# Mutating a minibinder against an ArsR-type helix-turn-helix protein

Target, an HTH arsR-type domain-containing protein: MEPLLIYKALSNETRCQILSWLKNPENHFDEKPYLEQDLNFQVGVCVGDIQLKTGLAQSVISSYLLTMKKAGLLDSDRIGKWTYYRRNEKTIREFSEYVQNEL

Starting minibinder, 85 residues: MSRRRRRKAKRLKKLLEKLVEALEENGDKNDEILAEKIAEAKEALESGKVLELSEDALTILLIYAMNQSPELGDIADAAWDVAEE

Folding the sequences together gives this model.
């Protein structure tokens, strides 16, 4: 876990919002298309769905997700033509403990 | 450079040339991050160092292309497979 990368990743309202949405994706995204392809939100949420929800340019959202992944906050998988992002709960728990104990 | 690496570079170069040409013509001109990554890919193509293209640039360009059209999506998927070899 690299705290400086996490501070930089979370210094943006949209990136924080994305992390929050991915905590309970069933409350924010439609799972039906995923189930129709024999997937579910365990793989994460695809870049396109996240982009549509933010309304920002696609390359902006891809850059944000990469920043969050490099910080260890997200994991990703490419399945077919789509890339799915999900929370890395181990990193998030370790960061919470770091804030409590070292800061 | 090994024969495998040289073959990989040649295949990736051909695919990236097609993607960059299409994205320069049809990509969102107001997307500054897209423009930056296109410029990075063009530099790699001109210098012959396509295997040294950053993971960020490759990921952003390929995901963008996959969302543009089925034709660009097929090219992007092939480029991603070559890059992962």
């Amino acid at each position: 876990m690299e705290p400086l990368l996490i501070y930089k990743a979370l210094s943006n309202e949209t990136r924080c919002q994305i992390l929050s949405w991915l905590k309970n994706p069933e409350n924010h995204f439609d799972e039906k298309p995923y189930l129709e392809q024999d997937l579910n939100f365990q793989v994460g949420v695809c870049v396109g769905d996240i982009q549509l929800k933010t309304g920002l340019a696609q390359s902006v959202i891809s850059s944000y997700l990469l920043t969050m992944k490099k910080a260890g906050l997200l994991d990703s998988d490419r399945i077919g033509k789509w890339t799915y992002y999900r929370r890395n709960e181990k990193t998030i728990r370790e960061f919470s403990e770091y804030v409590q104990n070292e800061l | 450079m090994s024969r495998r690496r040289r073959r990989k570079a040649k295949r990736l170069k051909k695919l990236l040339e097609k993607l960059v040409e299409a994205l320069e013509e049809n990509g969102d001109k107001n997307d500054e991050i897209l423009a930056e990554k296109i410029a990075e890919a063009k530099e790699a193509l001109e210098s012959g160092k396509v295997l040294e293209l950053s993971e960020d640039a490759l990921t952003i360009l390929l995901i963008y292309a996959m969302n543009q059209s089925p034709e660009l999506g097929d090219i992007a998927d092939a480029a991603w497979d070559v890059a992962e070899e």

The site on the target combined a helical surface, running from Q58 to K70, with a neighbouring strand-and-loop region around R78, K81 and T83. Binder helix 3 lay across the helical surface, while binder D31 and I33 met it near target S59. The acidic side chains of binder helix 4 faced target R78 and K81.

All structures and outcomes here came from computation, and none was checked at the bench. Each mutant was made from, and compared with, the best design up to that point, called the reference.

## W80→Y

Binder W80, in helix 4, rested against target R78. With tyrosine there, predicted affinity decreased sharply, and the binder could not be placed reliably. An arginine side chain can lie along an aromatic face, so the broad indole may have offered support that the smaller ring could not.

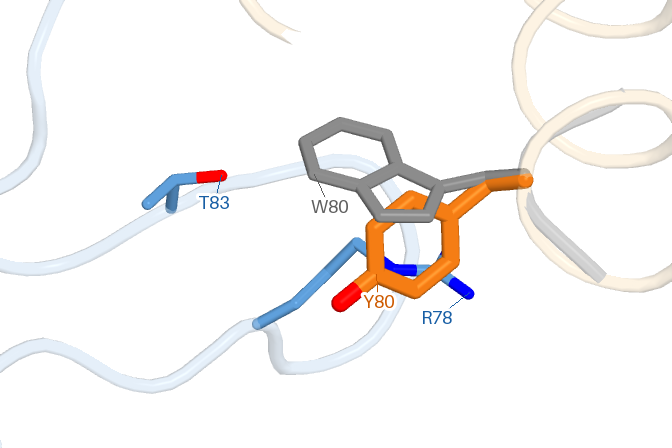
W80→Y overlaid on the reference pose near target R78 and T83, with the old side chain gray, the new one orange and target residues blue. The close-ups each come from a single predicted structure, whose polar contacts are dashed; the text counts only contacts that most of the models share.

## D31→N + I63→D + W80→Y

Binder D31, in a loop, hydrogen-bonded to target S59, including its backbone. I63 in helix 3 touched target V47 and T83 and made a backbone hydrogen bond to Q58, while W80 lay against target R78. The modelled interface deteriorated, leaving no trustworthy pose. Partly burying a charge at position 63 could have been costly, but its effect was not separated from the others.

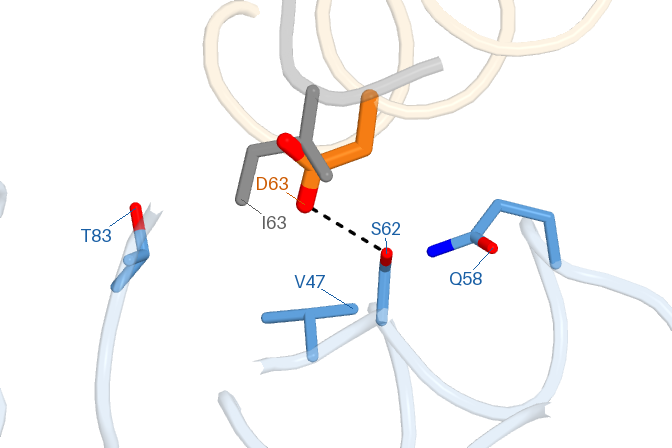
I63→D beside target V47, Q58, S62 and T83.

## I63→F

This mutant changed only the binder isoleucine that met target V47 and T83. A large decrease in predicted affinity followed, and the binding geometry became uncertain. Phenylalanine kept the position hydrophobic, so the likelier problem was fitting a larger, rigid ring into that space.

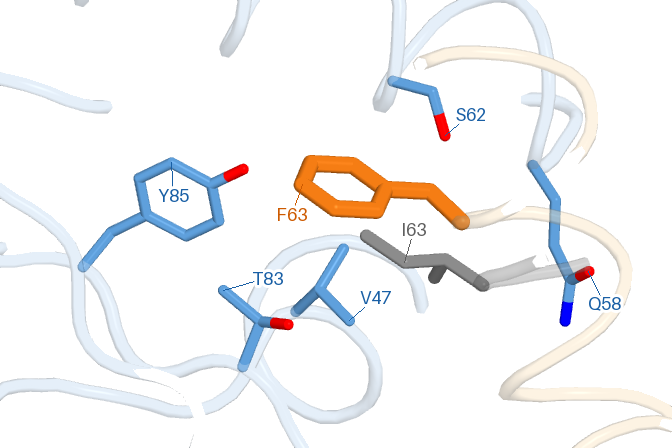
I63→F among target V47, Q58, S62, T83 and Y85.

## D31→Q + L34→F + Y64→I

In the reference, binder D31 hydrogen-bonded to target S59, L34 in helix 2 just grazed that serine, and Y64 in helix 3 leaned on target Q58. Together, the mutations made the modelled interface deteriorate badly. No dependable pose emerged. Losing the aspartate's hydrogen bonds or the tyrosine's flat surface were both plausible causes.

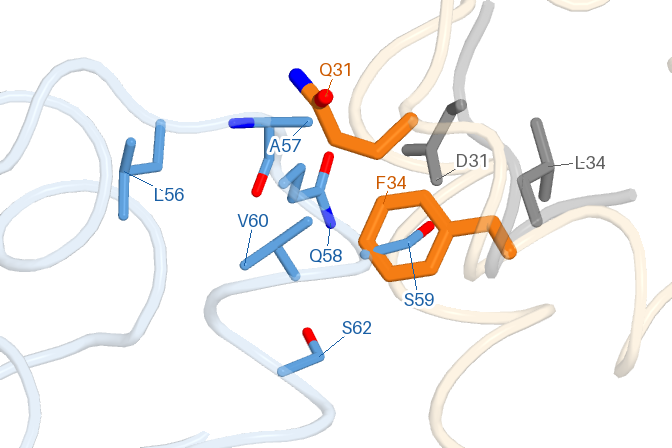
D31→Q and L34→F overlaid on the reference pose, near target L56 through V60 and S62.

## L34→S

Binder L34 had only marginal contact with target S59. Predicted affinity fell steeply with serine, and the model no longer settled on a binding mode. So faint a contact hardly explained the loss. The leucine may instead have helped pack the binder's own helices, a job that a small polar residue would do poorly.

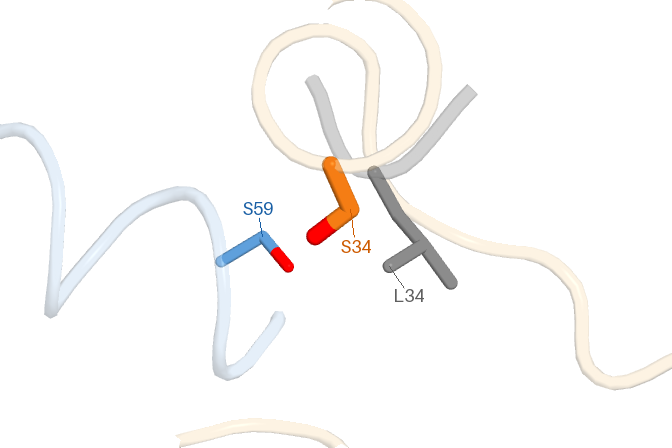
L34→S overlaid on the reference pose beside target S59.

## I33→Y + N67→S

Binder I33, in helix 2, sat against target S59, V60 and S63, and N67 in helix 3 both touched and hydrogen-bonded to target Q58. The modelled interface deteriorated severely, with no reliable placement of the binder. Tyrosine may have crowded the target helix, or serine may have been too short to reach Q58.

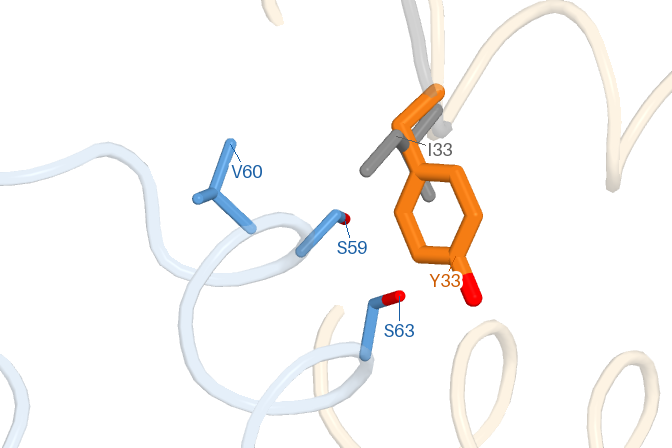
I33→Y overlaid on the reference pose, facing target S59, V60 and S63.

## I63→Q

Glutamine replaced the binder isoleucine that lay against target V47 and T83. Predicted affinity increased, and this mutant became the reference.

Q63 still touched target V47 and now hydrogen-bonded to S62 and Y85. Elsewhere, binder M66 gained contact with target W82, while D31 lost its bond to the target S59 backbone. The space around position 63 was evidently partly polar. A flexible, neutral amide could probably reach the target's hydroxyl groups in a way that isoleucine, phenylalanine and the shorter, charged aspartate could not.

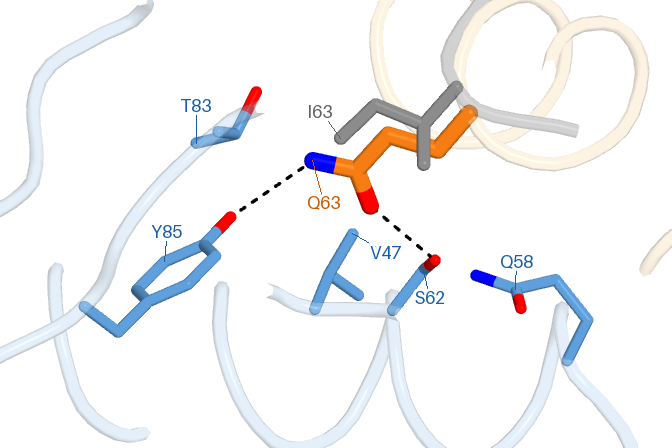
I63→Q surrounded by target V47, Q58, S62, T83 and Y85.

## M66→P + Q68→I + P70→D

These mutations clustered where binder helix 3 gave way to helix 4. M66 contacted target K81 and W82, Q68 had no lasting target contact, and P70 only brushed K81. The modelled interface improved, and all three were carried forward.

P66 kept the methionine's partners, I68 stayed off the target, and D70 formed a salt bridge and a backbone hydrogen bond with target K81. Binder D31 regained its bond to the target S59 backbone and touched A57, while Q63 shifted its packing from target V47 to T83. Binder I60 lost contact with target L66, and N67 lost its hydrogen bond to target Q58. The new charge pair was an appealing explanation, although no mutant tested it alone.

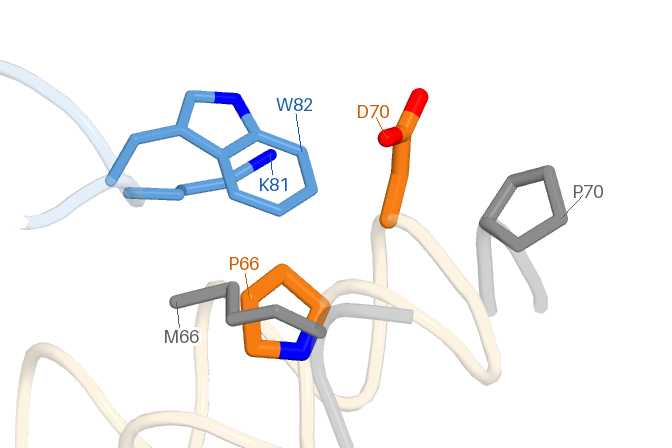
M66→P and P70→D next to target K81 and W82.

## R7→S + A35→Q

Neither binder R7, in helix 1, nor A35, in helix 2, touched the target consistently. The pair increased predicted affinity and joined the reference.

The new side chains made no steady target contact either. Binder E55 picked up contact with target L66, and D31 lost its contact with target A57. These small shifts did not clearly explain the gain, which may have arisen indirectly through the binder's fold.

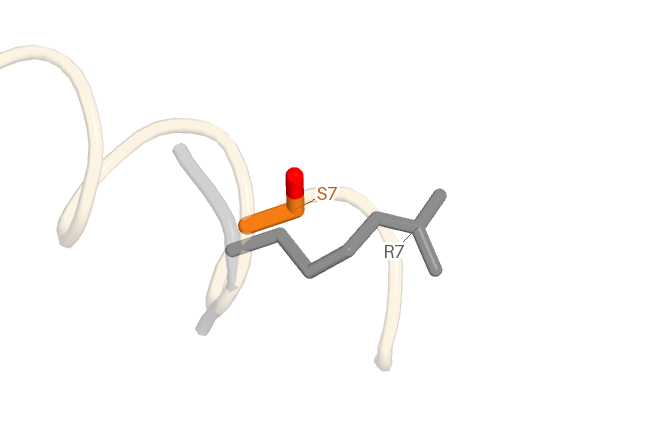
R7→S, with no target residue close enough to be drawn.

## W80→N

Asparagine took the place of the binder tryptophan lying on target R78. Predicted affinity decreased. N80 scarcely reached the arginine, and binder D81 and E84 both lost their salt bridges to it. Binder E55 also left target L66, while D31 gained packing against target S59. Taken with the tyrosine result, this suggested that the indole helped hold R78 where the nearby acids could pair with it.

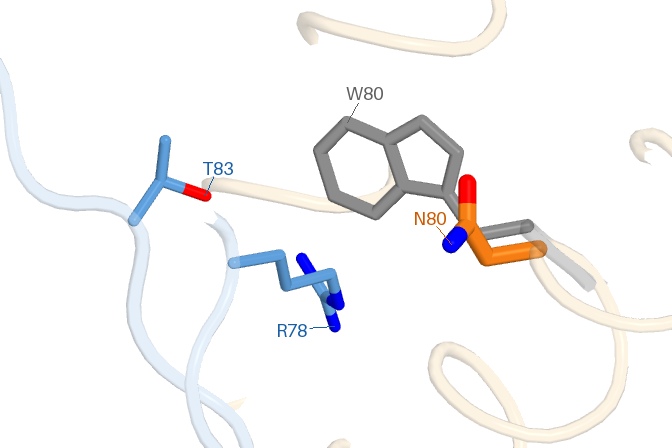
W80→N near target R78 and T83.

## T59→Q

Binder T59, in helix 3, was tucked against target L66. The modelled interface deteriorated greatly with glutamine there.

Q59 still touched L66, but binder E55 and D56 no longer did, and E84 lost its salt bridge to target R78. New packing by binder D31, I60 and D77, against target S59, L66 and K81 respectively, did not compensate. The longer side chain probably disturbed how helix 3 sat, so the same amide that suited position 63 fitted poorly one turn away.

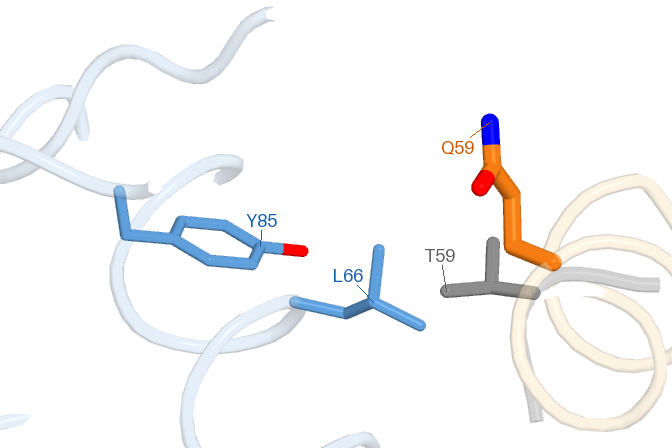
T59→Q beside target L66 and Y85.

## T59→W + P66→M + D70→W

In the reference, binder T59 met target L66, P66 met K81 and W82, and D70 by now simply rested against K81. Predicted affinity dropped a long way, and no credible pose remained. Methionine had been accommodated at position 66 earlier, so suspicion fell on the tryptophans, one adding bulk beside L66 and the other removing an acid beside K81.

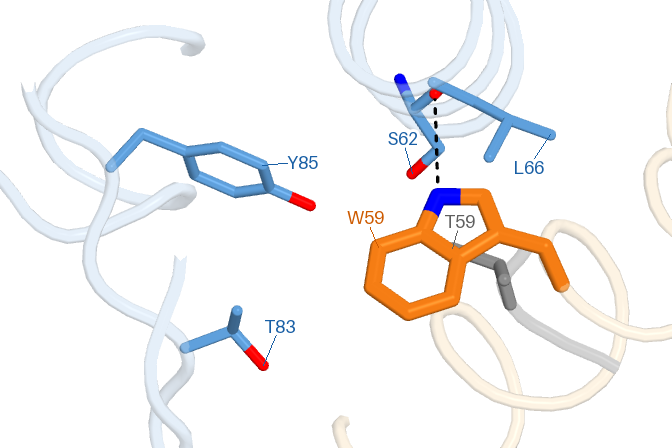
T59→W with target S62, L66, T83 and Y85.

## L34→A + P66→K + D81→N

Binder L34 lightly touched target S59, P66 lay against K81 and W82, and D81 formed a salt bridge with R78. This combination caused a major deterioration of the modelled interface and left the binder's position unresolved. Adding a lysine and removing an acid probably worsened the charge match with this basic patch, and alanine may have weakened the binder's internal packing.

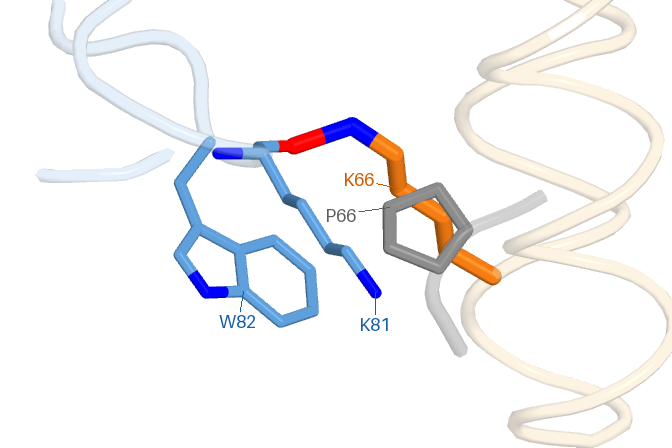
P66→K next to target K81 and W82.

## D31→E + E55→D + D74→G

Three binder acids changed: D31 had hydrogen-bonded to target S59, E55 had touched L66, and D74 had paired with K81. The result was a large decrease in predicted affinity, without a reliable structure to inspect. The first two mutations preserved charge but altered reach, while glycine removed a salt-bridge partner and could have loosened helix 4. Any of these might have contributed.

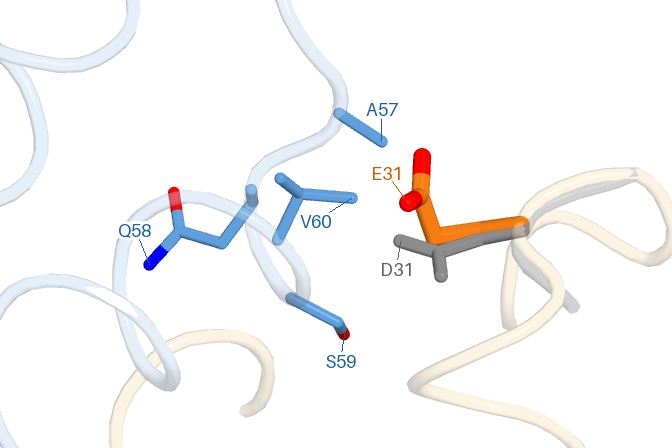
D31→E overlaid on the reference pose near target A57, Q58, S59 and V60.

## D31→W + E84→Y

Aromatic residues replaced binder D31, the hydrogen-bond partner of target S59, and E84, a salt-bridge partner of target R78. The modelled interface deteriorated markedly, and the pose was uncertain. Neither ring could be expected to reproduce a carboxylate's interactions. Every mutant altering D31 had lost ground, though always with other mutations present.

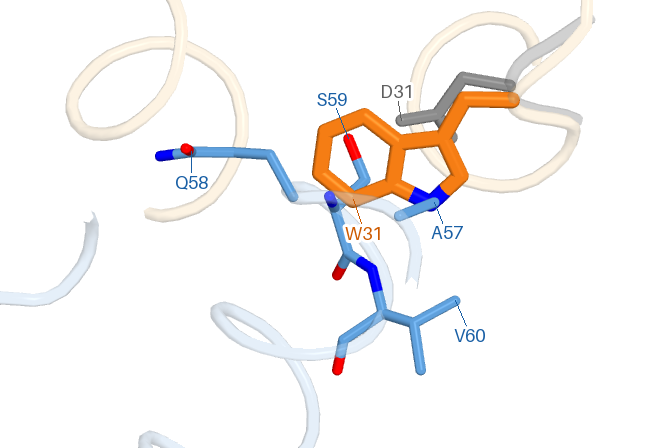
D31→W overlaid on the reference pose alongside target A57 through V60.

## L34→F

This time the binder leucine that grazed target S59 became phenylalanine on its own. Predicted affinity was essentially unchanged, and the reference was kept. F34 touched S59 just as lightly, and binder D74 added packing against target K81. The contrast with serine supported the idea that position 34 needed hydrophobic bulk. It also hinted that D31→Q or Y64→I had caused the earlier triple mutant's loss, although the background differed.

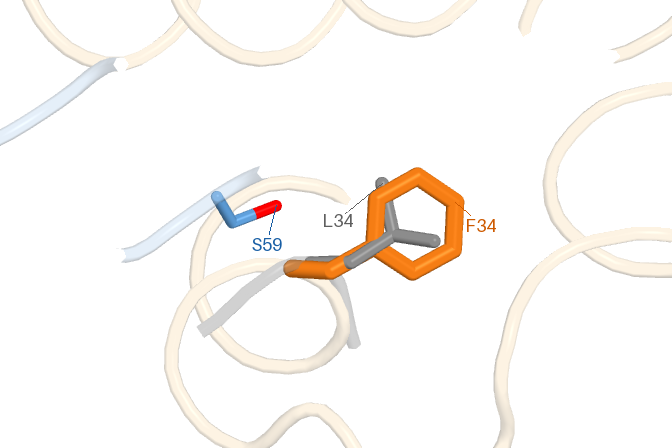
L34→F beside target S59.

## N67→K + I68→Q

Binder N67 now only skimmed target Q58 and W82, and I68, reverted here to glutamine, had no persistent target contact. The modelled interface neither improved nor deteriorated appreciably, so these mutations were not kept.

K67 hydrogen-bonded to target Q51 and lay against Q58 and W82, while Q68 stayed off the target. Binder D70 recovered its salt bridge and backbone hydrogen bond with target K81. The added contacts brought no net benefit, perhaps because exposed polar interactions compete with water.

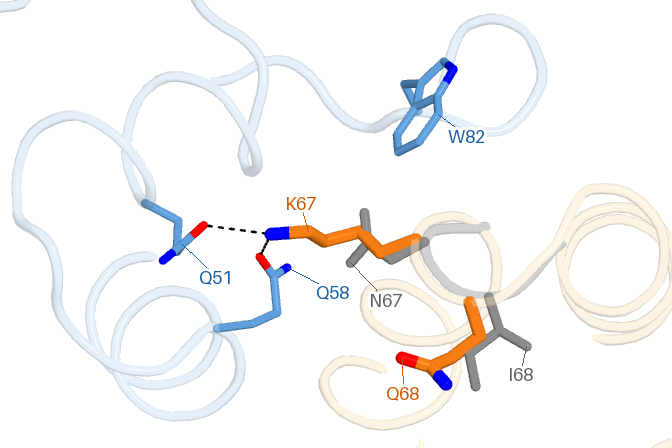
N67→K and I68→Q near target Q51, Q58 and W82.

## The final design and what the target favored

The best design carried R7→S + A35→Q + I63→Q + M66→P + Q68→I + P70→D. Its predicted affinity was far above that of the start, and its interface was modelled with confidence.

Final sequence: MSRRRRSKAKRLKKLLEKLVEALEENGDKNDEILQEKIAEAKEALESGKVLELSEDALTILLQYAPNISDELGDIADAAWDVAEE

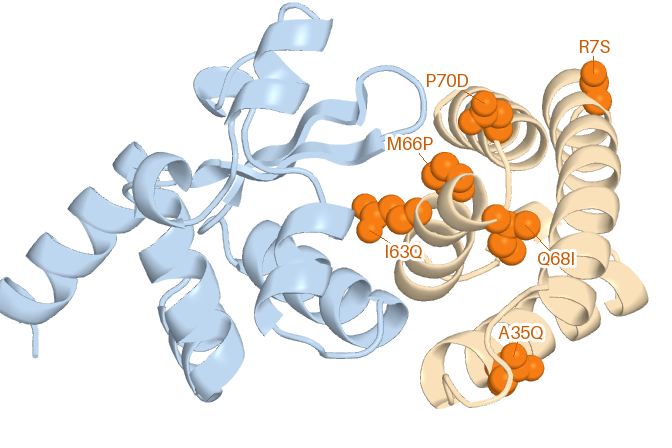
The final complex, with the target pale blue, the binder pale orange and side chains that differ from the start shown as orange spheres.

In binder helix 3, the predictions favored a neutral, flexible hydrogen-bonding side chain at position 63, where glutamine reached target S62 and Y85. This was the only gain traced to a single mutation. Compact T59 suited target L66, supported by binder E55 and D56, with D56 also pairing with target K70. Binder I33, I60 and Y64 covered the target helix from Q58 to S63, and the short carboxylate of D31 bonded to target S59.

Against the target's basic patch, the predictions favored acids together with a broad aromatic ring. Binder D70 and D74 faced target K81, P66 met K81 and W82, and D77, W80, D81 and E84 surrounded target R78. At the edge of the interface, binder position 34 accepted either leucine or phenylalanine.

The clearest changes to avoid, according to the models, were a longer side chain at binder position 59, phenylalanine at 63, a small polar residue at 34 and smaller replacements for W80. Altering D31 or removing acids from helix 4 also looked unfavorable, though that evidence came only from combined mutations.